The target is an Hpt domain-containing protein from Pedobacter.

Target sequence: MCDSNNVDKPLNLSYLEKISGTNTKFIITTIDLFNSHVPKLMEEIEDAIALQNWDKIAFLVHKMKTSFGYLGREDIIEDLLEIEQFALTKVGVANIVFCFGHVKASINKLSAQLIHYKNQLAN

Starting binder sequence: SNAKKIKMLKQAAELIASVKQAAKDVAEKVKKAGGKVKEALKKEEKITLGALVFLYNFYEDVSKEIEDYEEAEKAKAGIAETEKEVAAIN

Backbone model:
């Protein structure tokens, strides 16, 4: 069962800072692209859930997983892996709605943290 | 409009170039490392390649949005021209 108790996990950009070096523009741009793209993926996943399109759900959550490694959110990746398994096996699919609700809360909080971080860099 | 999307594609292309270099650099370090250091570098490599995949997916999806918009505008222009031609005959 997806166990997403990490909605309030503090922001940790150590990997992003490592690959960007001192390049603040790199970090700001990465945040902008994340916040532009990930909400669109979440809407597509919600639509796929509503249509009970299990194969589409698996594809979209697999695609979305790439957004979280460089943001230090392996916990979100693990939750997305569980959703992917429910969708691929079609066993326990009722859990997808519950697990995605928790993942969505975690991603929305992360998005807000990233916006706040970006604003501090610009000031 | 497509102006913002084109700007984001340029930004994504710049990040892709930087992340590709970071991926090459970590891959070289993996080759020279052993033991637990190699395992840590392999995790870093996986994260770096994941970032690259994210950027390629972003680029592909936004490019598709631009292409779809341009196709719709051409179709609207073609329909308007056909309607004008039909009106001229009648």
């Amino acid at each position: 069962m997806c166990d997403s108790n990490n909605v309030d996990k503090p922001l940790n950009l150590s990997y992003l800072e490592k690959i960007s070096g001192t390049n603040t523009k790199f970090i700001i741009t990465t945040i902008d692209l994340f916040n532009s793209h990930v909400p669109k993926l979440m809407e597509e996943i919600e639509d796929a859930i509503a249509l009970q399109n299990w194969d589409k759900i698996a594809f979209l959550v697999h695609k979305m997983k790439t957004s979280f490694g460089y943001l230090g959110r392996e916990d979100i990746i693990e939750d997305l892996l569980e959703i992917e398994q429910f969708a691929l096996t079609k066993v326990g699919v009722a859990n997808i709605v519950f697990c995605f609700g928790h993942v969505k809360a975690s991603i929305n909080k992360l998005s807000a943290q990233l916006i706040h971080y970006k604003n501090q860099l610009a000031n | 409009s497509n102006a913002k999307k084109i700007k984001m594609l340029k930004q994504a292309a710049e990040l892709i170039a930087s992340v590709k270099q970071a991926a090459k650099d970590v891959a070289e370090k993996v080759k020279k490392a052993g033991g637990k250091v190699k395992e840590a570098l392999k995790k870093e490599e996986k994260i770096t390649l994941g970032a690259l995949v994210f950027l390629y997916n972003f680029y592909e999806d936004v490019s598709k949005e631009i292409e779809d918009y341009e196709e719709a505008e051409k179709a609207k222009a073609g329909i308007a021209e056909t309607e004008k031609e039909v009106a001229a005959i009648n």

Every structure and binding effect described here is computed, and none is measured.

## Mutant 1: A12S

Problem: In predicted binding, is A12S an improvement or a regression over the starting binder?

Solution: A large regression. In binder helix 1, Ala12 only grazes target Leu33, whereas serine hydrogen-bonds to target Thr29. The pose shifts, and binder Ser18 loses contact with target Phe26, so the new bond may come at the cost of the wider fit. The start remains the running best.

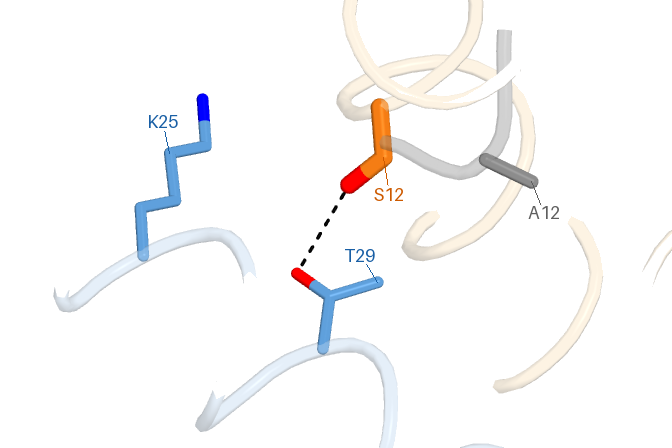
A12S near target Lys25 and Thr29, with the old binder laid onto the new pose, the old side chain gray, the new one orange and target residues blue. Here and below, any dashes link polar atoms that lie close in one sampled model; the description keeps to bonds found in a majority of the models.

## Mutant 2: E44Y

Problem: What impact does E44Y have on predicted binding strength?

Solution: It decreases. Glu44, in binder helix 2, forms a salt bridge with target Lys18. Tyrosine lies against target Tyr15, Lys18 and Ile19, but this broader packing apparently cannot make up for the lost charge pair.

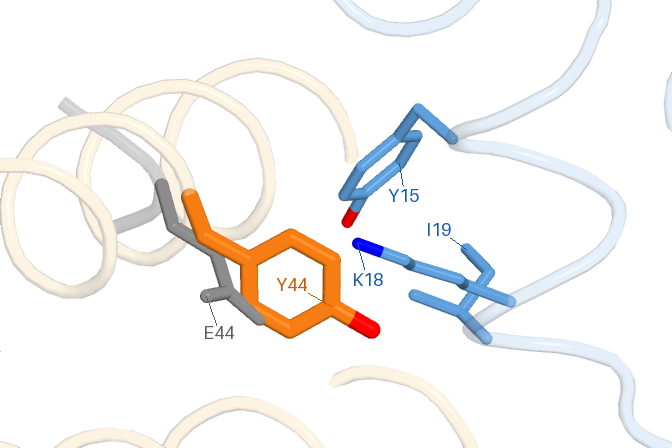
E44Y beside target Tyr15, Lys18 and Ile19.

## Mutant 3: L15T

Problem: Quick check on L15T: predicted gain, loss, or wash?

Solution: A large loss. Leu15, in binder helix 1, rests on target Phe26 and Thr29, while threonine reaches only Phe26. A shorter, more polar side chain probably covers this patch poorly.

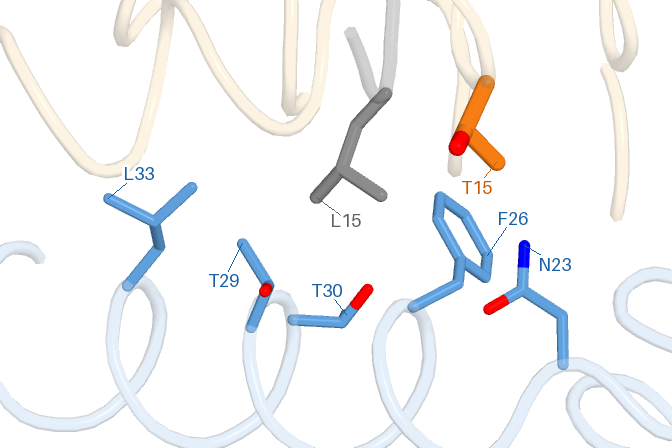
L15T with target Phe26, Thr29, Thr30 and Leu33.

## Mutant 4: V62T

Problem: Does V62T reduce the binder's predicted affinity for the target?

Solution: No, it raises it. Neither valine nor threonine at this helix 2 position keeps steady contact with the target, so the contacts leave the gain unexplained. V62T joins the running best.

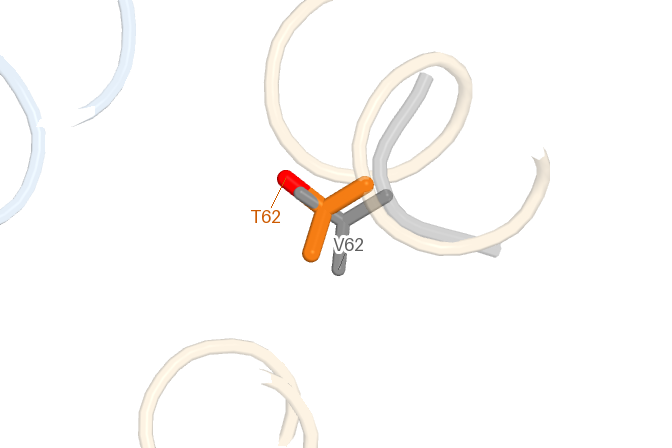
V62T, with no target residue close enough to draw.

## Mutant 5: F54M

Problem: In modelled binding, is F54M an improvement or a regression over the running best?

Solution: A large regression. Phe54, in binder helix 2, spans target Leu33, Phe34, Thr66, Ser67 and Tyr70. Methionine loses the hydrophobic Leu33 and Phe34, and its flexible chain may fit this site less well than a rigid ring.

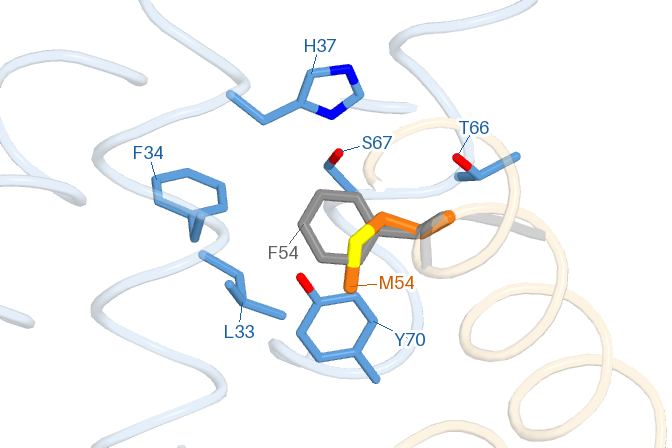
F54M among target Leu33, Phe34, Thr66, Ser67 and Tyr70.

## Mutant 6: A51F

Problem: How does A51F affect computed binding strength?

Solution: It increases. Ala51, in binder helix 2, touches only target Tyr70. Phenylalanine keeps that contact and reaches target Leu16, Ile19, Phe26 and Thr30, probably filling a largely hydrophobic hollow that alanine leaves open. A51F is carried forward.

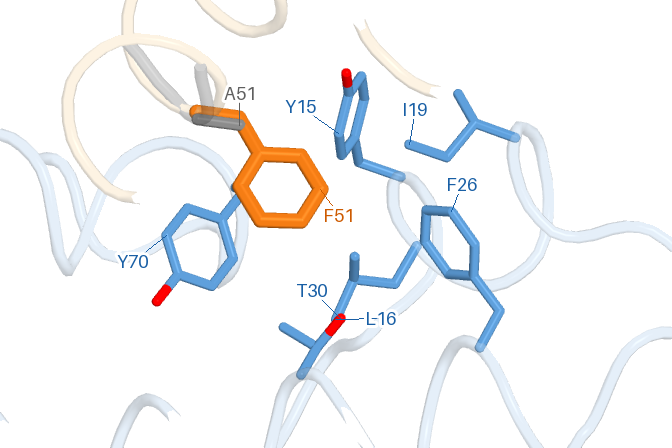
A51F among target Leu16, Ile19, Phe26, Thr30 and Tyr70.

## Mutant 7: F54P

Problem: Is F54P a predicted gain, loss, or wash?

Solution: A wash, so Phe54 stays. Proline keeps target Thr66, Ser67 and Tyr70 but gives up Leu33 and His37, and binder Gln11 leaves target Thr29. New contacts may compensate: binder Glu14 forms a salt bridge with target Lys25, while binder Phe51 and Asp61 settle against target Tyr15 and His37, respectively. Proline usually disrupts helices, so this tolerance is surprising.

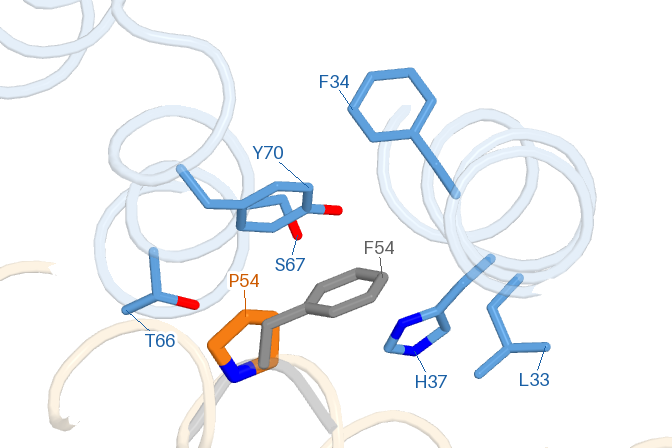
F54P among target Leu33, His37, Thr66, Ser67 and Tyr70.

## Mutant 8: E14V

Problem: Does E14V lower the expected affinity?

Solution: No, it leaves it about as is. Glu14, in binder helix 1, only brushes target Lys25, and valine makes no lasting contact, so there seems little to lose. Glu14 stays.

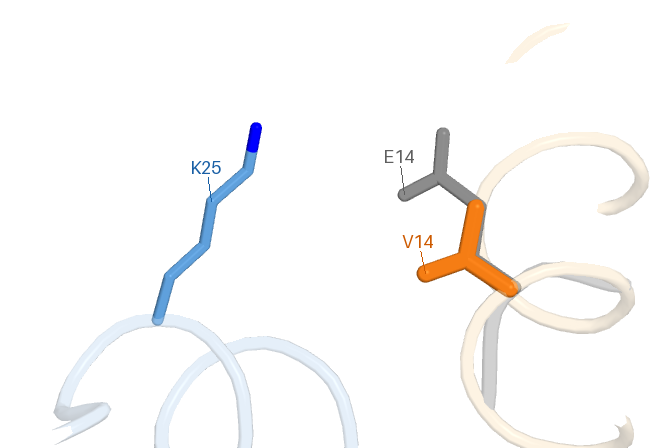
E14V near target Lys25.

## Mutant 9: N57D

Problem: For predicted binding, is N57D an improvement or a regression?

Solution: Neither; it performs on par and is not kept. Asparagine and aspartate at this helix 2 position both lean on target Lys63, with no evident benefit from the added charge. Nearby, binder Asp61 trades its hydrogen bond to target His37 for simple packing.

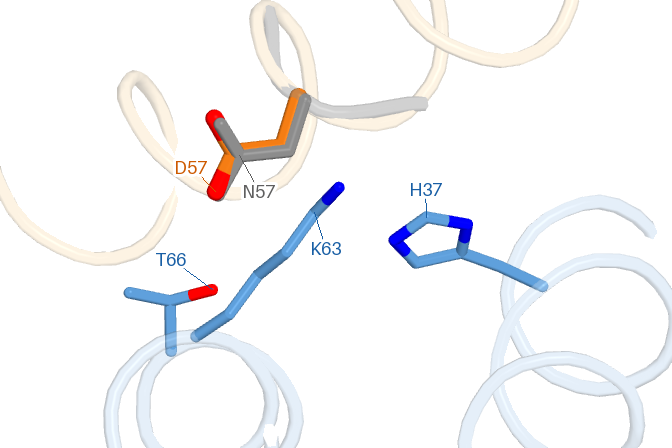
N57D with target His37, Lys63 and Thr66.

## Mutant 10: E14R

Problem: What does E14R do to modelled binding strength?

Solution: It is essentially unaffected. Arginine gives up the faint contact of binder Glu14 with target Lys25 and finds no steady partner. Negative, nonpolar and positive side chains fare alike here, which suggests a peripheral position. The running best is unchanged.

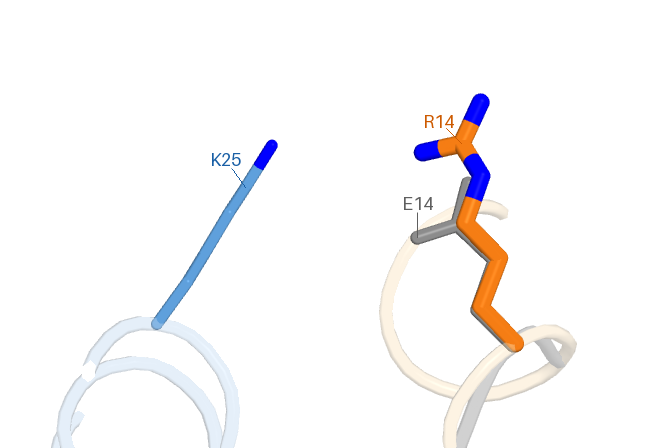
E14R near target Lys25.

## Mutant 11: V86I

Problem: Quick check on V86I: computed gain, loss, or wash?

Solution: A gain, and V86I is carried forward. Neither side chain at this helix 3 position has a steady target contact. Elsewhere, binder Asn57 gains a hydrogen bond to target Thr66, while binder Met8, Phe54 and Glu65 lose packing against target Asp32, His37 and Lys40, respectively. The larger isoleucine may adjust the binder's own packing, but the contacts do not establish the cause.

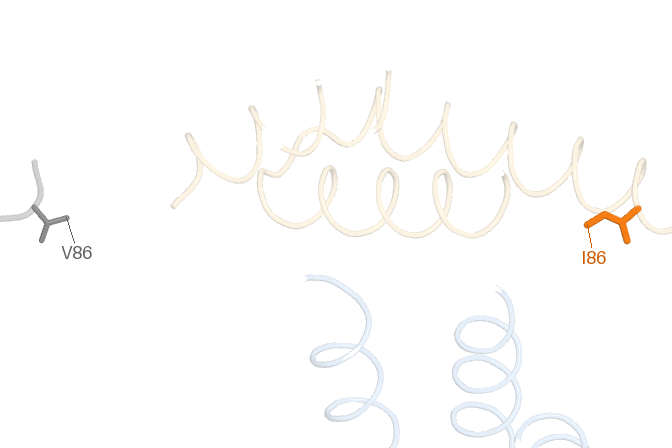
V86I, with the old binder laid onto the new pose and no target residue close enough to draw.

## Mutant 12: F58T

Problem: Does F58T reduce predicted affinity?

Solution: Yes, it reduces it. Like Phe58 in binder helix 2, threonine touches target Leu33 and His37, but a small polar group probably covers them less fully than an aromatic ring. Among other shifts, binder Asn57 loses its hydrogen bond to target Thr66.

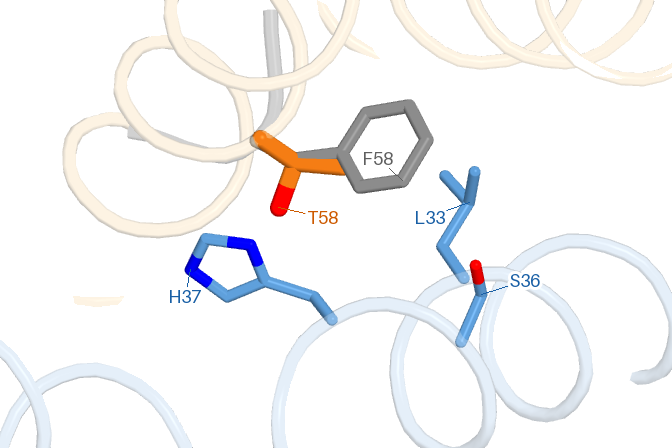
F58T beside target Leu33, Ser36 and His37.

## Mutant 13: E44K

Problem: In computed binding, is E44K an improvement or a regression over the running best?

Solution: A regression. The salt bridge from binder Glu44 to target Lys18 disappears, and lysine merely skims target Tyr15 and the like-charged Lys18. Together with E44Y, this suggests that the negative charge is what matters.

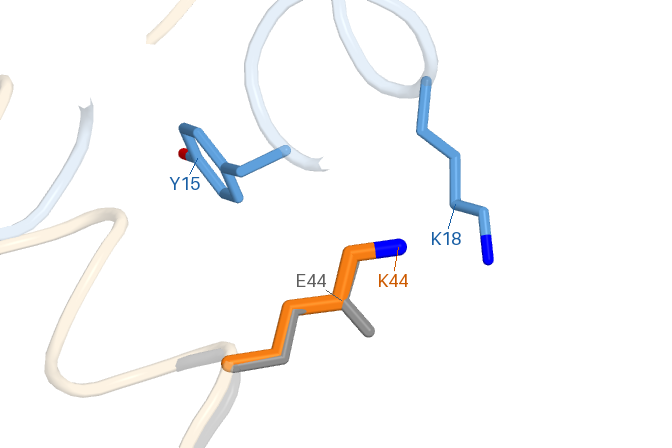
E44K beside target Tyr15 and Lys18.

## Mutant 14: L15A

Problem: What is the impact of L15A on expected binding strength?

Solution: It decreases. Binder Leu15 now covers target Phe26, Thr29 and Thr30, whereas alanine hardly reaches Phe26. Binder Gln11 also loses target Thr29. Since both alanine and threonine fall short, leucine's reach appears important.

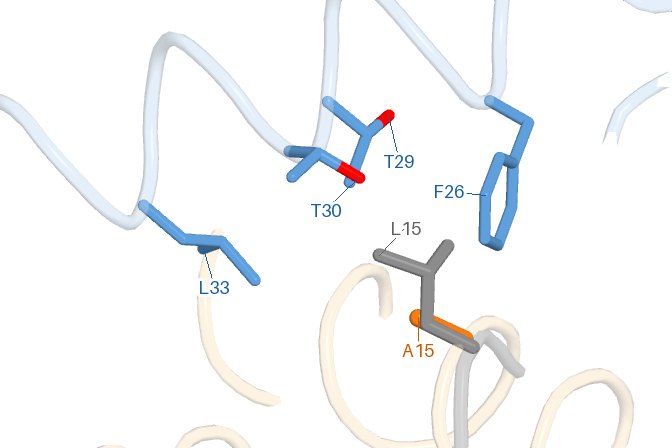
L15A with target Phe26, Thr29, Thr30 and Leu33.

## Mutant 15: F54L

Problem: Is F54L a modelled gain, loss, or wash?

Solution: A loss. Leucine retains target Ser67 and Tyr70 but drops the contacts of binder Phe54 with target Leu33, Phe34 and Thr66. As with methionine, hydrophobicity alone seems insufficient, and neither replacement brings the new contacts elsewhere that accompany proline.

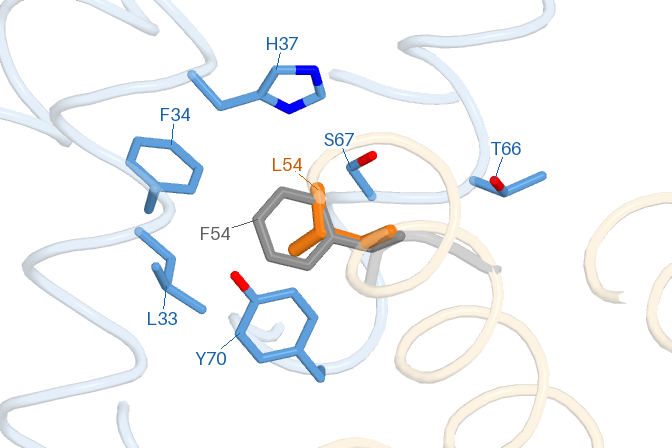
F54L among target Leu33, Phe34, Thr66, Ser67 and Tyr70.

## Mutant 16: Q11H

Problem: Does Q11H weaken computed affinity?

Solution: No, it stays about the same, and Gln11 is retained. In binder helix 1, histidine rests on target Thr29 as glutamine does. The hydrogen bond from binder Asn57 to target Thr66 vanishes without clear cost, so it may be dispensable.

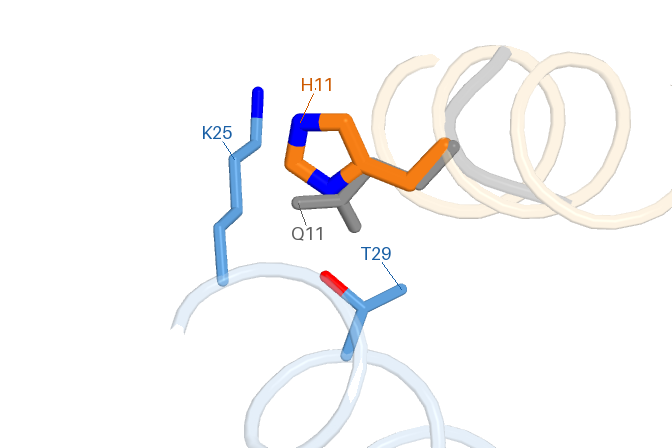
Q11H near target Lys25 and Thr29.

## Mutant 17: D61N

Problem: In predicted binding, is D61N an improvement or a regression?

Solution: Neither; it performs on par. Asp61, in binder helix 2, hydrogen-bonds to target His37 and forms a salt bridge with target Lys63. Asparagine instead hydrogen-bonds to Lys63, while binder Phe54 regains His37, so a neutral polar partner seems adequate. Asp61 stays.

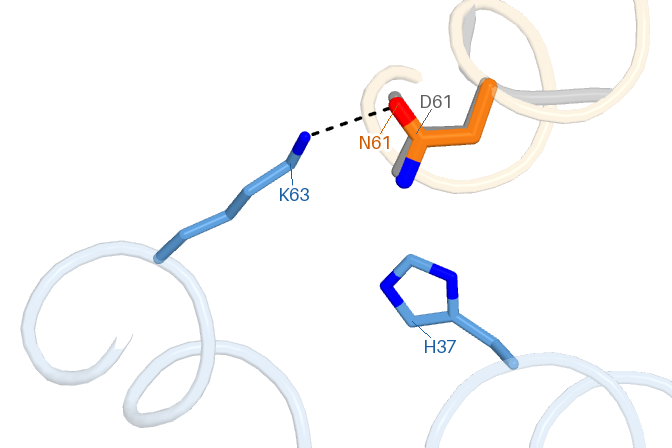
D61N beside target His37 and Lys63.

## Mutant 18: E71D

Problem: How does E71D affect predicted binding strength?

Solution: It decreases. Neither Glu71 in binder helix 3 nor the shorter aspartate steadily touches the target. Binder Asn57 loses its bond to target Thr66 and some packing returns elsewhere, but these shifts do not clearly explain the drop.

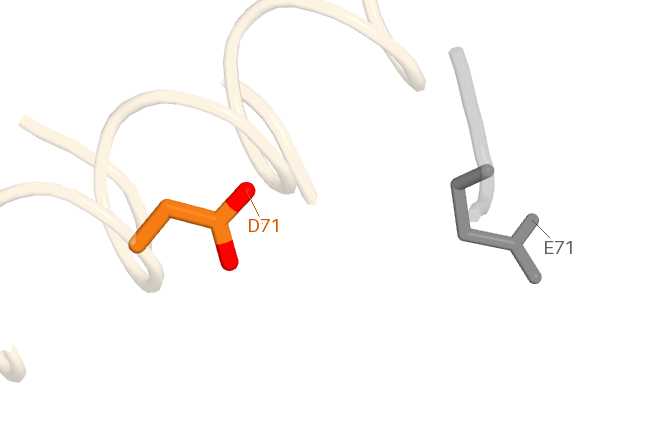
E71D, with the old binder laid onto the new pose and no target residue close enough to draw.

## The overall best

The best design carries A51F+V62T+V86I. It is predicted to bind far better than the start, and its interface is modelled with confidence.

Final sequence: SNAKKIKMLKQAAELIASVKQAAKDVAEKVKKAGGKVKEALKKEEKITLGFLVFLYNFYEDTSKEIEDYEEAEKAKAGIAETEKEIAAIN

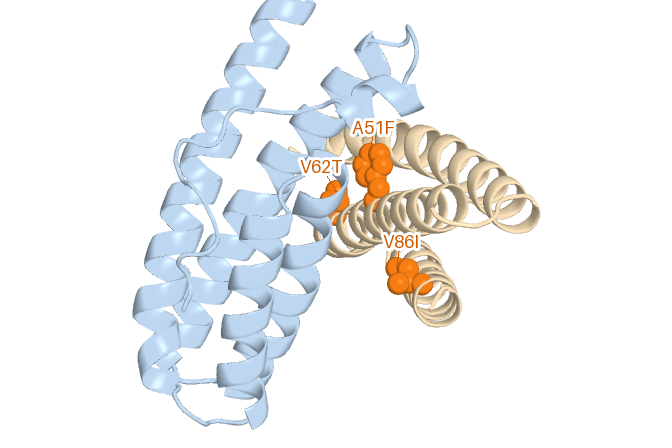
The final complex, with the target pale blue, the binder pale orange and the A51F+V62T+V86I side chains as orange spheres.

## What this target wants

The predictions favor large hydrophobic side chains at the heart of the interface. Binder Leu15 covers target Phe26, Thr29 and Thr30, and binder Phe51 reaches target Leu16, Ile19, Phe26 and Tyr70. Binder Phe54 stretches from target Leu33 to Tyr70, while binder Phe58 lies over target Leu33 and His37.

Around this core, they favor an acidic Glu44 on the binder opposite target Lys18. Binder positions 11, 57 and 61 accept the polar alternatives tried, and position 14 tolerates either charge or none. Away from direct contact, the binder does better with Thr62, Glu71 and Ile86, for unclear reasons.

On these predictions, avoid shrinking binder Leu15 or Phe58, removing the negative charge at 44, or placing serine at 12. At 54, avoid methionine and leucine; proline only breaks even.